A nanobody against a bacterial CoA-binding protein

The target is a bacterial CoA-binding protein, or possibly one domain of it: MRTIAVVGLSDRPDRESHIVAAYLQRHGYRIVPVNPAVREVLGERSYPDLAAIPPEVAIDVVDVFRKPEFIPAVVDDAIARGARAVWMQLGLAHNAAAEKARAAGLAVVMDRCIKVEHARWAAAHPHGQP

The starting nanobody is: QVQLVESGGGLVQAGGSLRLSCAASGSTSNLYQMGWYRQAPGKERELVAAIIIALRSIYYADSVKGRFTISRDNAKNTVYLQMNSLKPEDTAVYYCAARRRTSRNYYWGQGTQVTVSS

Predicted structure:
Amino acid sequence: MRTIAVVGLSDRPDRESHIVAAYLQRHGYRIVPVNPAVREVLGERSYPDLAAIPPEVAIDVVDVFRKPEFIPAVVDDAIARGARAVWMQLGLAHNAAAEKARAAGLAVVMDRCIKVEHARWAAAHPHGQP
Amino acid sequence: QVQLVESGGGLVQAGGSLRLSCAASGSTSNLYQMGWYRQAPGKERELVAAIIIALRSIYYADSVKGRFTISRDNAKNTVYLQMNSLKPEDTAVYYCAARRRTSRNYYWGQGTQVTVSS
């Protein structure tokens, strides 16, 4: 199972972070909300930061909905928690943080919506892949 | 394959200091990260501080920045956690943890108790 930690996941259904997380959850991904202001989102416990997520939870992707000034700290957390990739959502980028993540061996996507890219991938692969 | 042994825990009054040590032995040449997790009663284990060995970079959780310092012996098999300005909320079992770059599995020490009285 692929696990996506969603940093800045809102509990408001009309927010882009919520819409994207709900989409991923419907498509079989485990969502781990990361938002200190929220206790639970989409039926999942929310954590105040990535460091608080138990080590038994393998994090494949850190999906970031935070302003660029917060991205370096999120990337530092992602590296320390052993994430495989960092995904900065549409309109979000930070070149220095991306370089640091790549140097640590993480894949990095910037300025793209993971939902849109997954939908494009799914349309090209109608039977999916694990 | 990798054994981790912690020491240095104990009881200390708030505002005090403790220094934790973690000695690593066995197949240690390919370790990517060494660091410290902690688990308070009734809570889940959380990351406190880590050294990313290959990158020579150091990570601290926000709750301990400015108070805790992680360091590594030049002999390369021992990490330390200097804990200053301790607070009652720092009370926990502290675990040394290590992992290889390609592994999602950690090697864990036995844990050492740190108790901070008010």

The site combines helical target residues, notably Asp76 to Arg81 and Lys100 to Ala104, with loops carrying Pro55, Asp60, Gly82 and Arg84. The nanobody lays its framework against target Pro55 and Ala51 and its CDR2 loop against the helices, while CDR1 and CDR3 hydrogen-bond to exposed backbone. Numbering is sequential along each chain, not an antibody scheme.

Every structure and outcome here is predicted, and none is measured. Each variant is built on and compared with the best design so far, the incumbent. Mutations are always in the nanobody.

The first variant combines Tyr32Glu, Gln33Leu and Arg99Tyr, and is a far poorer predicted binder. The original residues hydrogen-bond to the backbone of target Ala104, Ala80 and Ile79, respectively. Leucine's side chain cannot make such a bond, which may contribute, but the variant has no reliable pose to inspect.

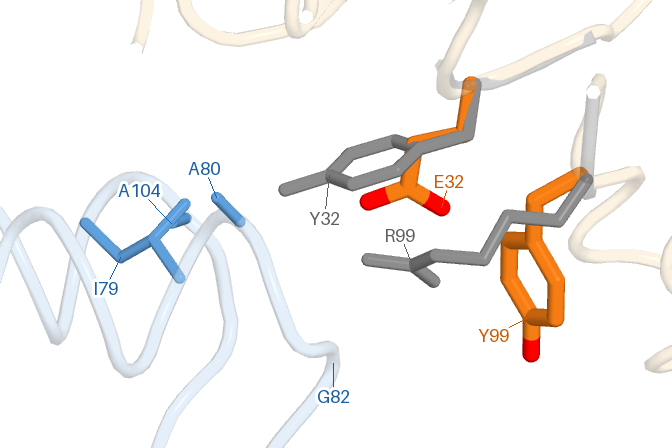
Arg99Tyr and Tyr32Glu overlaid on the earlier pose near target Ile79, Ala80, Gly82 and Ala104, with old side chains gray, new ones orange and target residues blue. Dashes in these pictures mark polar contacts in a single prediction; the text counts only contacts that most of the models share.

With Gln33Asn, Ile58Thr and Arg99Leu, the modelled interface improves greatly, and this becomes the incumbent. The shorter Asn33 keeps the hydrogen bond to target Ala80, and Thr58 makes no lasting contact. Leu99 gives up arginine's bond to the backbone of target Ile79 and rests on Gly82. Nanobody Tyr32 then leaves target Ala104, takes over the Ile79 bond and packs against Ile79 and Gly82. Removing arginine may make room for the ring, although the mutations cannot be credited separately.

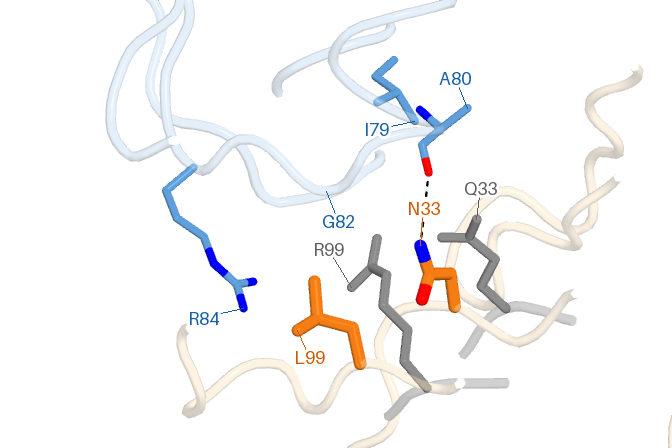
Gln33Asn and Arg99Leu beside target Ile79, Ala80, Gly82 and Arg84.

Ile52Asn, Arg104Met and Tyr106Thr together are predicted to impair binding severely. In the incumbent, Ile52 lies against target Ile79, Arg104 forms a salt bridge with target Asp60, and Tyr106 bonds to the backbone of target Arg81. No convincing pose emerges, plausibly because a hydrophobic contact turns polar, a charge pair vanishes and threonine lacks tyrosine's reach.

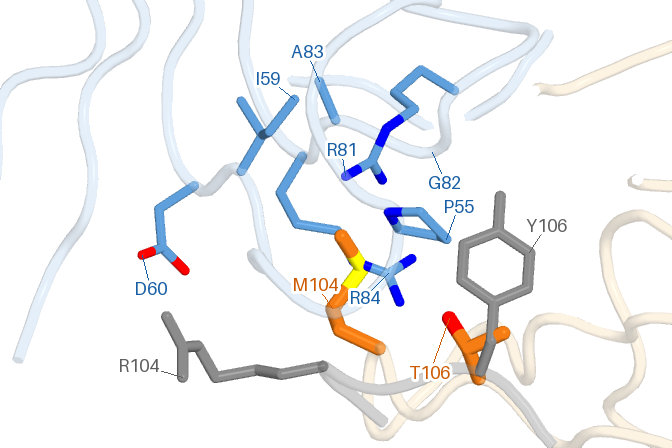
Arg104Met and Tyr106Thr overlaid on the earlier pose near target Pro55, Asp60, Arg81 and Arg84.

Ser29Asp, Arg101Met and Ser103Thr are expected to hurt badly. Ser29 has no persistent target contact, while Arg101 and Ser103 bond through their backbones to target Arg84. Backbone atoms survive these substitutions, so the contacts do not explain why the variant cannot be placed confidently.

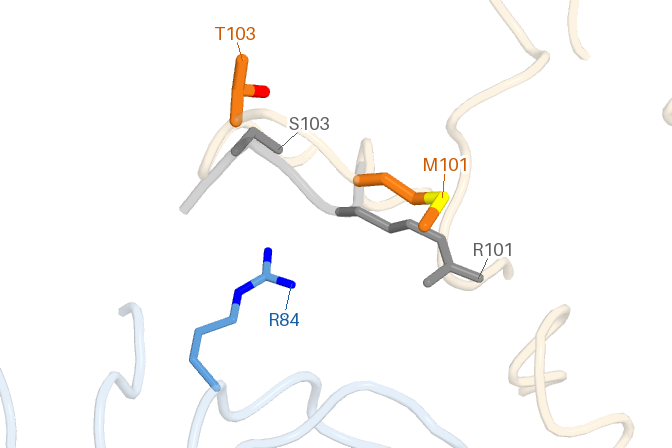
Arg101Met and Ser103Thr overlaid on the earlier pose beside target Arg84.

The variant carrying Ile52Tyr, Ala54Ser and Leu99Gln is a much poorer predicted binder, with no dependable pose. Ala54 only grazes target Ala103, whereas Ile52 and Leu99 sit against target Ile79 and Gly82. A bulky ring and a polar amide may fit those close nonpolar contacts badly.

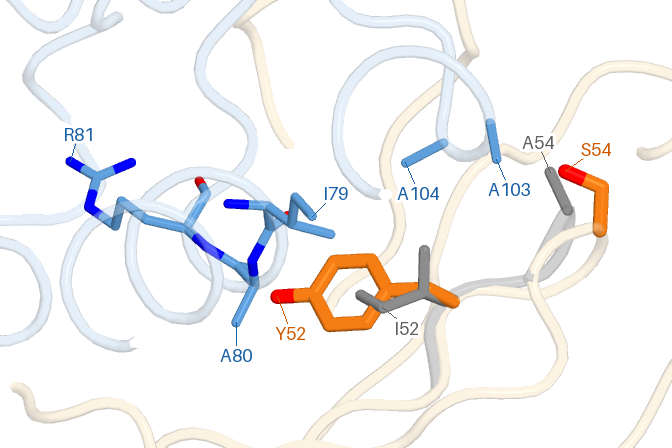
Ile52Tyr and Ala54Ser overlaid on the earlier pose near target Ile79, Ala80, Ala103 and Ala104.

Under Ala54Leu, Leu99His and Tyr106Ser, the modelled interface deteriorates sharply. Leucine adds bulk near target Ala103, histidine brings polarity to target Gly82, and serine is probably too short for Tyr106's bond to target Arg81. Without a trustworthy pose, any of these could be responsible.

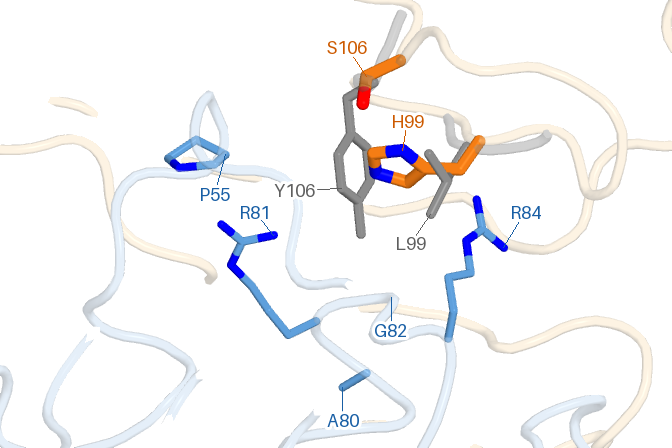
Leu99His and Tyr106Ser overlaid on the earlier pose near target Pro55, Arg81 and Gly82.

Tyr32Phe, Asn33Pro and Tyr59Thr are predicted to impair binding heavily, leaving the pose uncertain. The incumbent's residues hydrogen-bond to target Ile79, Ala80 and Asp77, respectively. Phenylalanine keeps the ring but lacks the hydroxyl, proline cannot donate a hydrogen bond, and threonine is much shorter than tyrosine. The loss may well be cumulative.

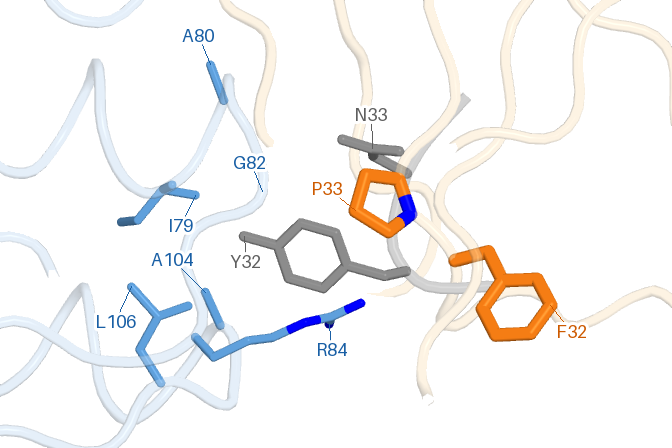
Tyr32Phe and Asn33Pro overlaid on the earlier pose near target Ile79, Ala80, Gly82 and Ala104.

Combining Asn33Leu, Leu99Ile and Tyr106Arg gives a far poorer predicted binder that finds no reliable pose. Leucine removes the amide that bonds to target Ala80, and isoleucine changes the shape presented to Gly82. Arginine replaces the tyrosine bonded to target Arg81, where a nearby positive charge might repel it.

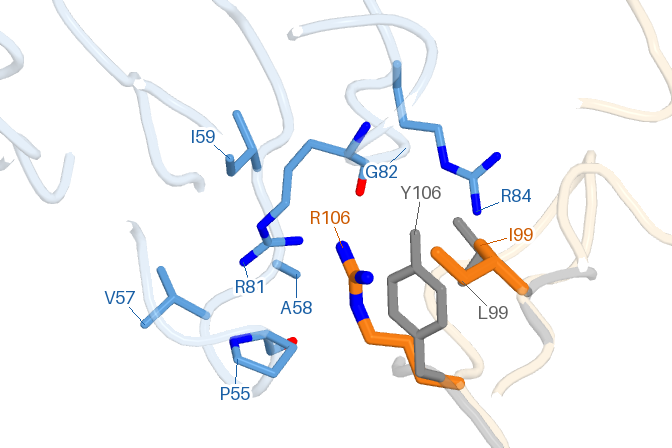
Tyr106Arg and Leu99Ile overlaid on the earlier pose near target Pro55, Arg81, Gly82 and Arg84.

Met34Leu, Thr102Arg and Ser103Thr are predicted to improve binding, and the variant becomes the incumbent. Position 34 makes no lasting target contact before or after. The backbone hydrogen bond to target Arg84 passes from position 103 to Arg102, previously uninvolved, and nanobody Leu47 regains a contact with target Arg81. This suggests a resettling of CDR3 more than a need for arginine's charge. Ser103Thr also appeared in an unsuccessful combination, so it cannot be judged alone.

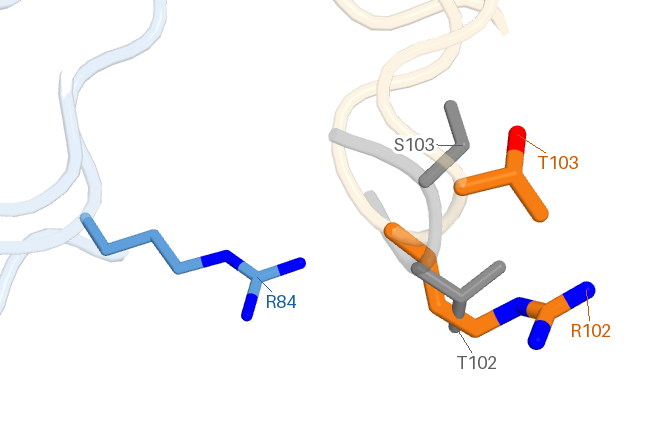
Thr102Arg and Ser103Thr beside target Arg84.

Tyr32Gly, Leu55Met and Tyr106Leu are expected to hurt considerably. Glycine loses Tyr32's hydrogen bond and packing at target Ile79 and Gly82. Met55 keeps leucine's contacts with target Ile79, Lys100 and Ala104 but misses Ala103. Tyr106 rests on target Pro55 in this incumbent, and Leu106 does too. Nanobody Asn33 and Arg101 pick up bonds to the Ile79 backbone, with Arg101 releasing target Arg84 and Gly105. The missing Tyr32 ring seems the likeliest cause.

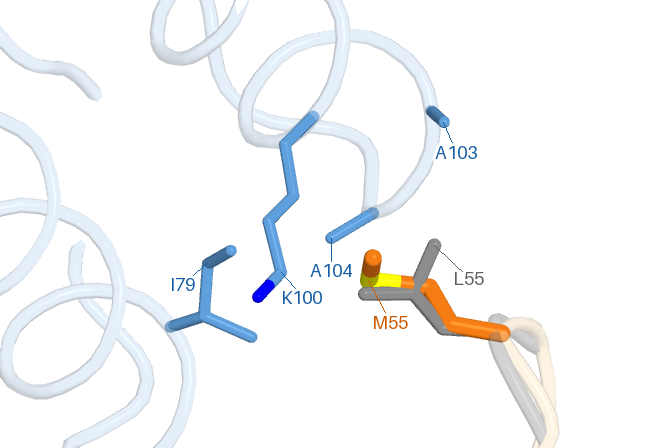
Leu55Met beside target Ile79, Lys100, Ala103 and Ala104.

The modelled interface deteriorates markedly with Leu55Ala, Tyr59Phe and Leu99Phe. Ala55 reaches only Ala104 of the target patch that leucine covered. Phe59 still lies on target Asp76, Asp77 and Ala80 but loses the hydrogen bond to Asp77. Phe99 packs against target Gly82, which Leu99 only brushes in this incumbent, while some framework contacts loosen. The added packing apparently cannot offset the losses.

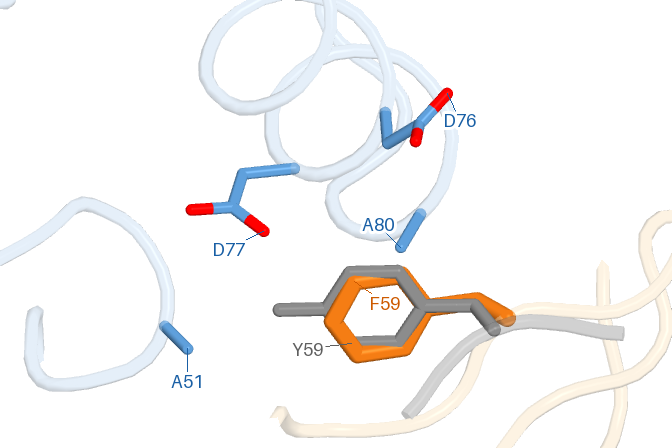
Tyr59Phe beside target Ala51, Asp76, Asp77 and Ala80.

Asn33Thr, Leu99Ile and Arg104Asn yield a much poorer predicted binder with no settled pose. Threonine may miss the backbone of target Ala80, and isoleucine alters a light contact with Arg81 and Gly82. Asparagine removes Arg104's potential repulsion with target Arg84, but also its salt bridge to Asp60 and the long chain lying against Ala58 and Arg84.

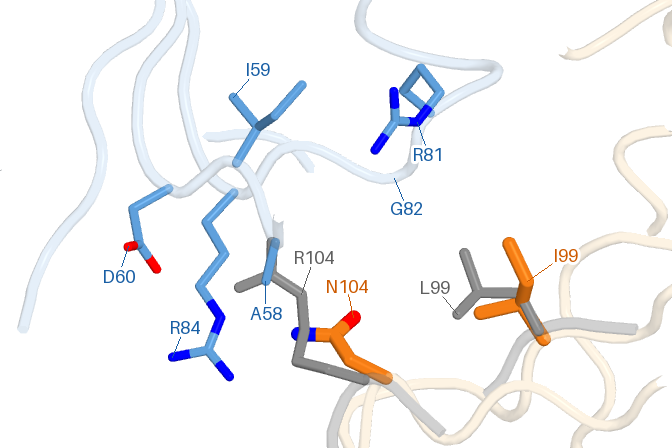
Arg104Asn and Leu99Ile overlaid on the earlier pose near target Ala58, Asp60, Gly82 and Arg84.

Ser29Phe, Leu55Ile and Leu99Asn are predicted to impair binding strongly, and no confident placement results. Ser29 makes no lasting contact and Leu99 only a slight one. Isoleucine branches closer to the backbone than leucine and may fit the target's Ile79 and Lys100 patch less well, but the contacts hardly explain so large a drop.

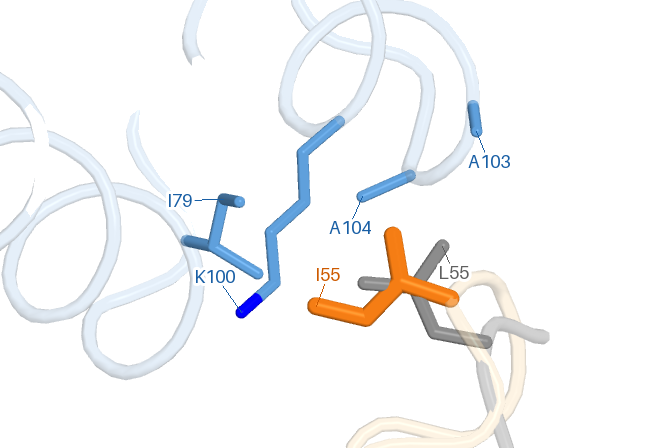
Leu55Ile overlaid on the earlier pose near target Ile79, Lys100, Ala103 and Ala104.

Together, Leu99Phe, Arg104Glu and Tyr106Leu are expected to hurt greatly, again leaving no credible pose. Phe99 and Leu106 have each appeared in a variant that kept a pose, touching target Gly82 and Pro55 respectively. Suspicion therefore falls on Glu104, which would put a negative charge opposite target Asp60.

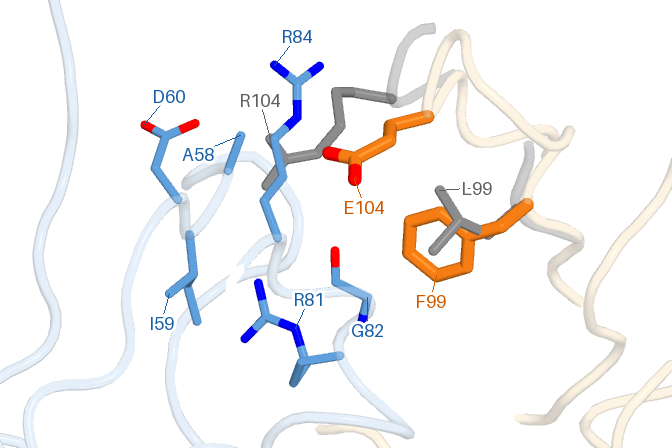
Arg104Glu and Leu99Phe overlaid on the earlier pose near target Ala58, Asp60, Gly82 and Arg84.

With Tyr59Val, Arg104Lys and Tyr106Val, the modelled interface deteriorates steeply and the pose is unreliable. The valines replace broad rings on target Asp76, Asp77 and Ala80 and on Pro55, and cannot supply Tyr59's hydrogen bond. Lysine keeps the charge that pairs with target Asp60, but these accompanying changes obscure whether it could stand in for arginine.

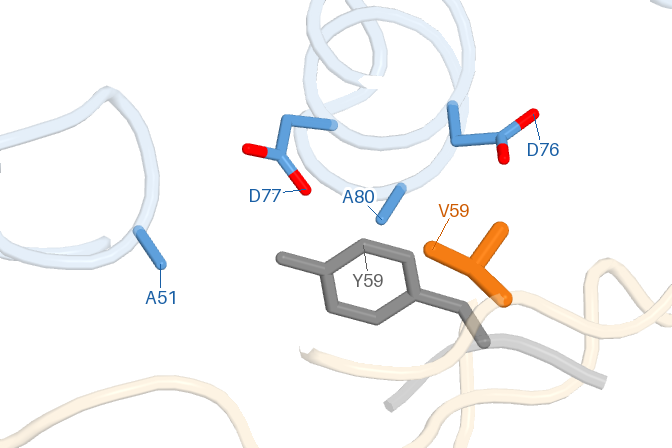
Tyr59Val beside target Ala51, Asp76, Asp77 and Ala80.

The best design overall carries Gln33Asn, Ile58Thr and Arg99Leu together with Met34Leu, Thr102Arg and Ser103Thr. It is a far better predicted binder than the start, with a confidently modelled interface: QVQLVESGGGLVQAGGSLRLSCAASGSTSNLYNLGWYRQAPGKERELVAAIIIALRSTYYADSVKGRFTISRDNAKNTVYLQMNSLKPEDTAVYYCAALRRRTRNYYWGQGTQVTVSS

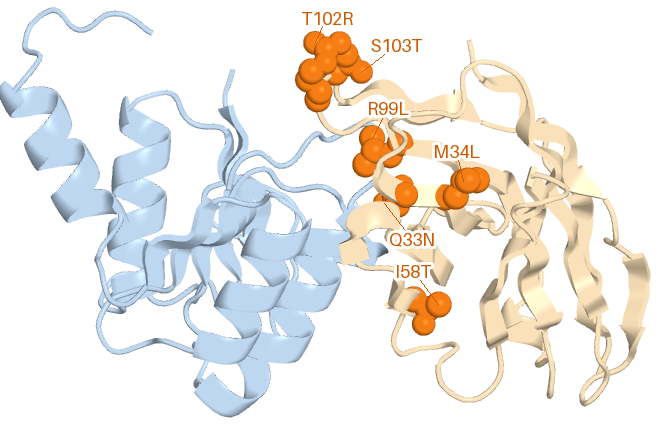
The final complex, with the target pale blue, the nanobody pale orange and side chains that differ from the start as orange spheres.

Because mutations always came in groups, preferences at single positions remain inferences. The predictions favor a binder that pairs hydrogen bonds to exposed target backbone with close nonpolar packing. Around target Ile79, Ala80 and Gly82, that means a tyrosine at nanobody position 32, a small amide at 33, isoleucine at 52 and leucine at 99. Leu55 covers the target patch from Ile79 to Ala104, and Tyr59 offers both a ring and a hydroxyl to target Asp77.

In CDR3, the predictions favor Arg101 bonding to the backbone of target Ala83, Arg84 and Gly105, the backbone of residue 102 meeting Arg84, and a long positive side chain at 104 facing Asp60. Nanobody Tyr37, Tyr106 and Trp108 surround target Pro55, while nanobody Leu47 grips target Ala51 and nanobody Glu44 pairs with target Arg45; of these, only Tyr106 was varied. The changes to avoid appear to be shrinking the contacting tyrosines or Leu55, removing the hydrogen-bonding groups at 32, 33 and 59, making 52 or 99 polar, and neutralizing or reversing the charge at 104.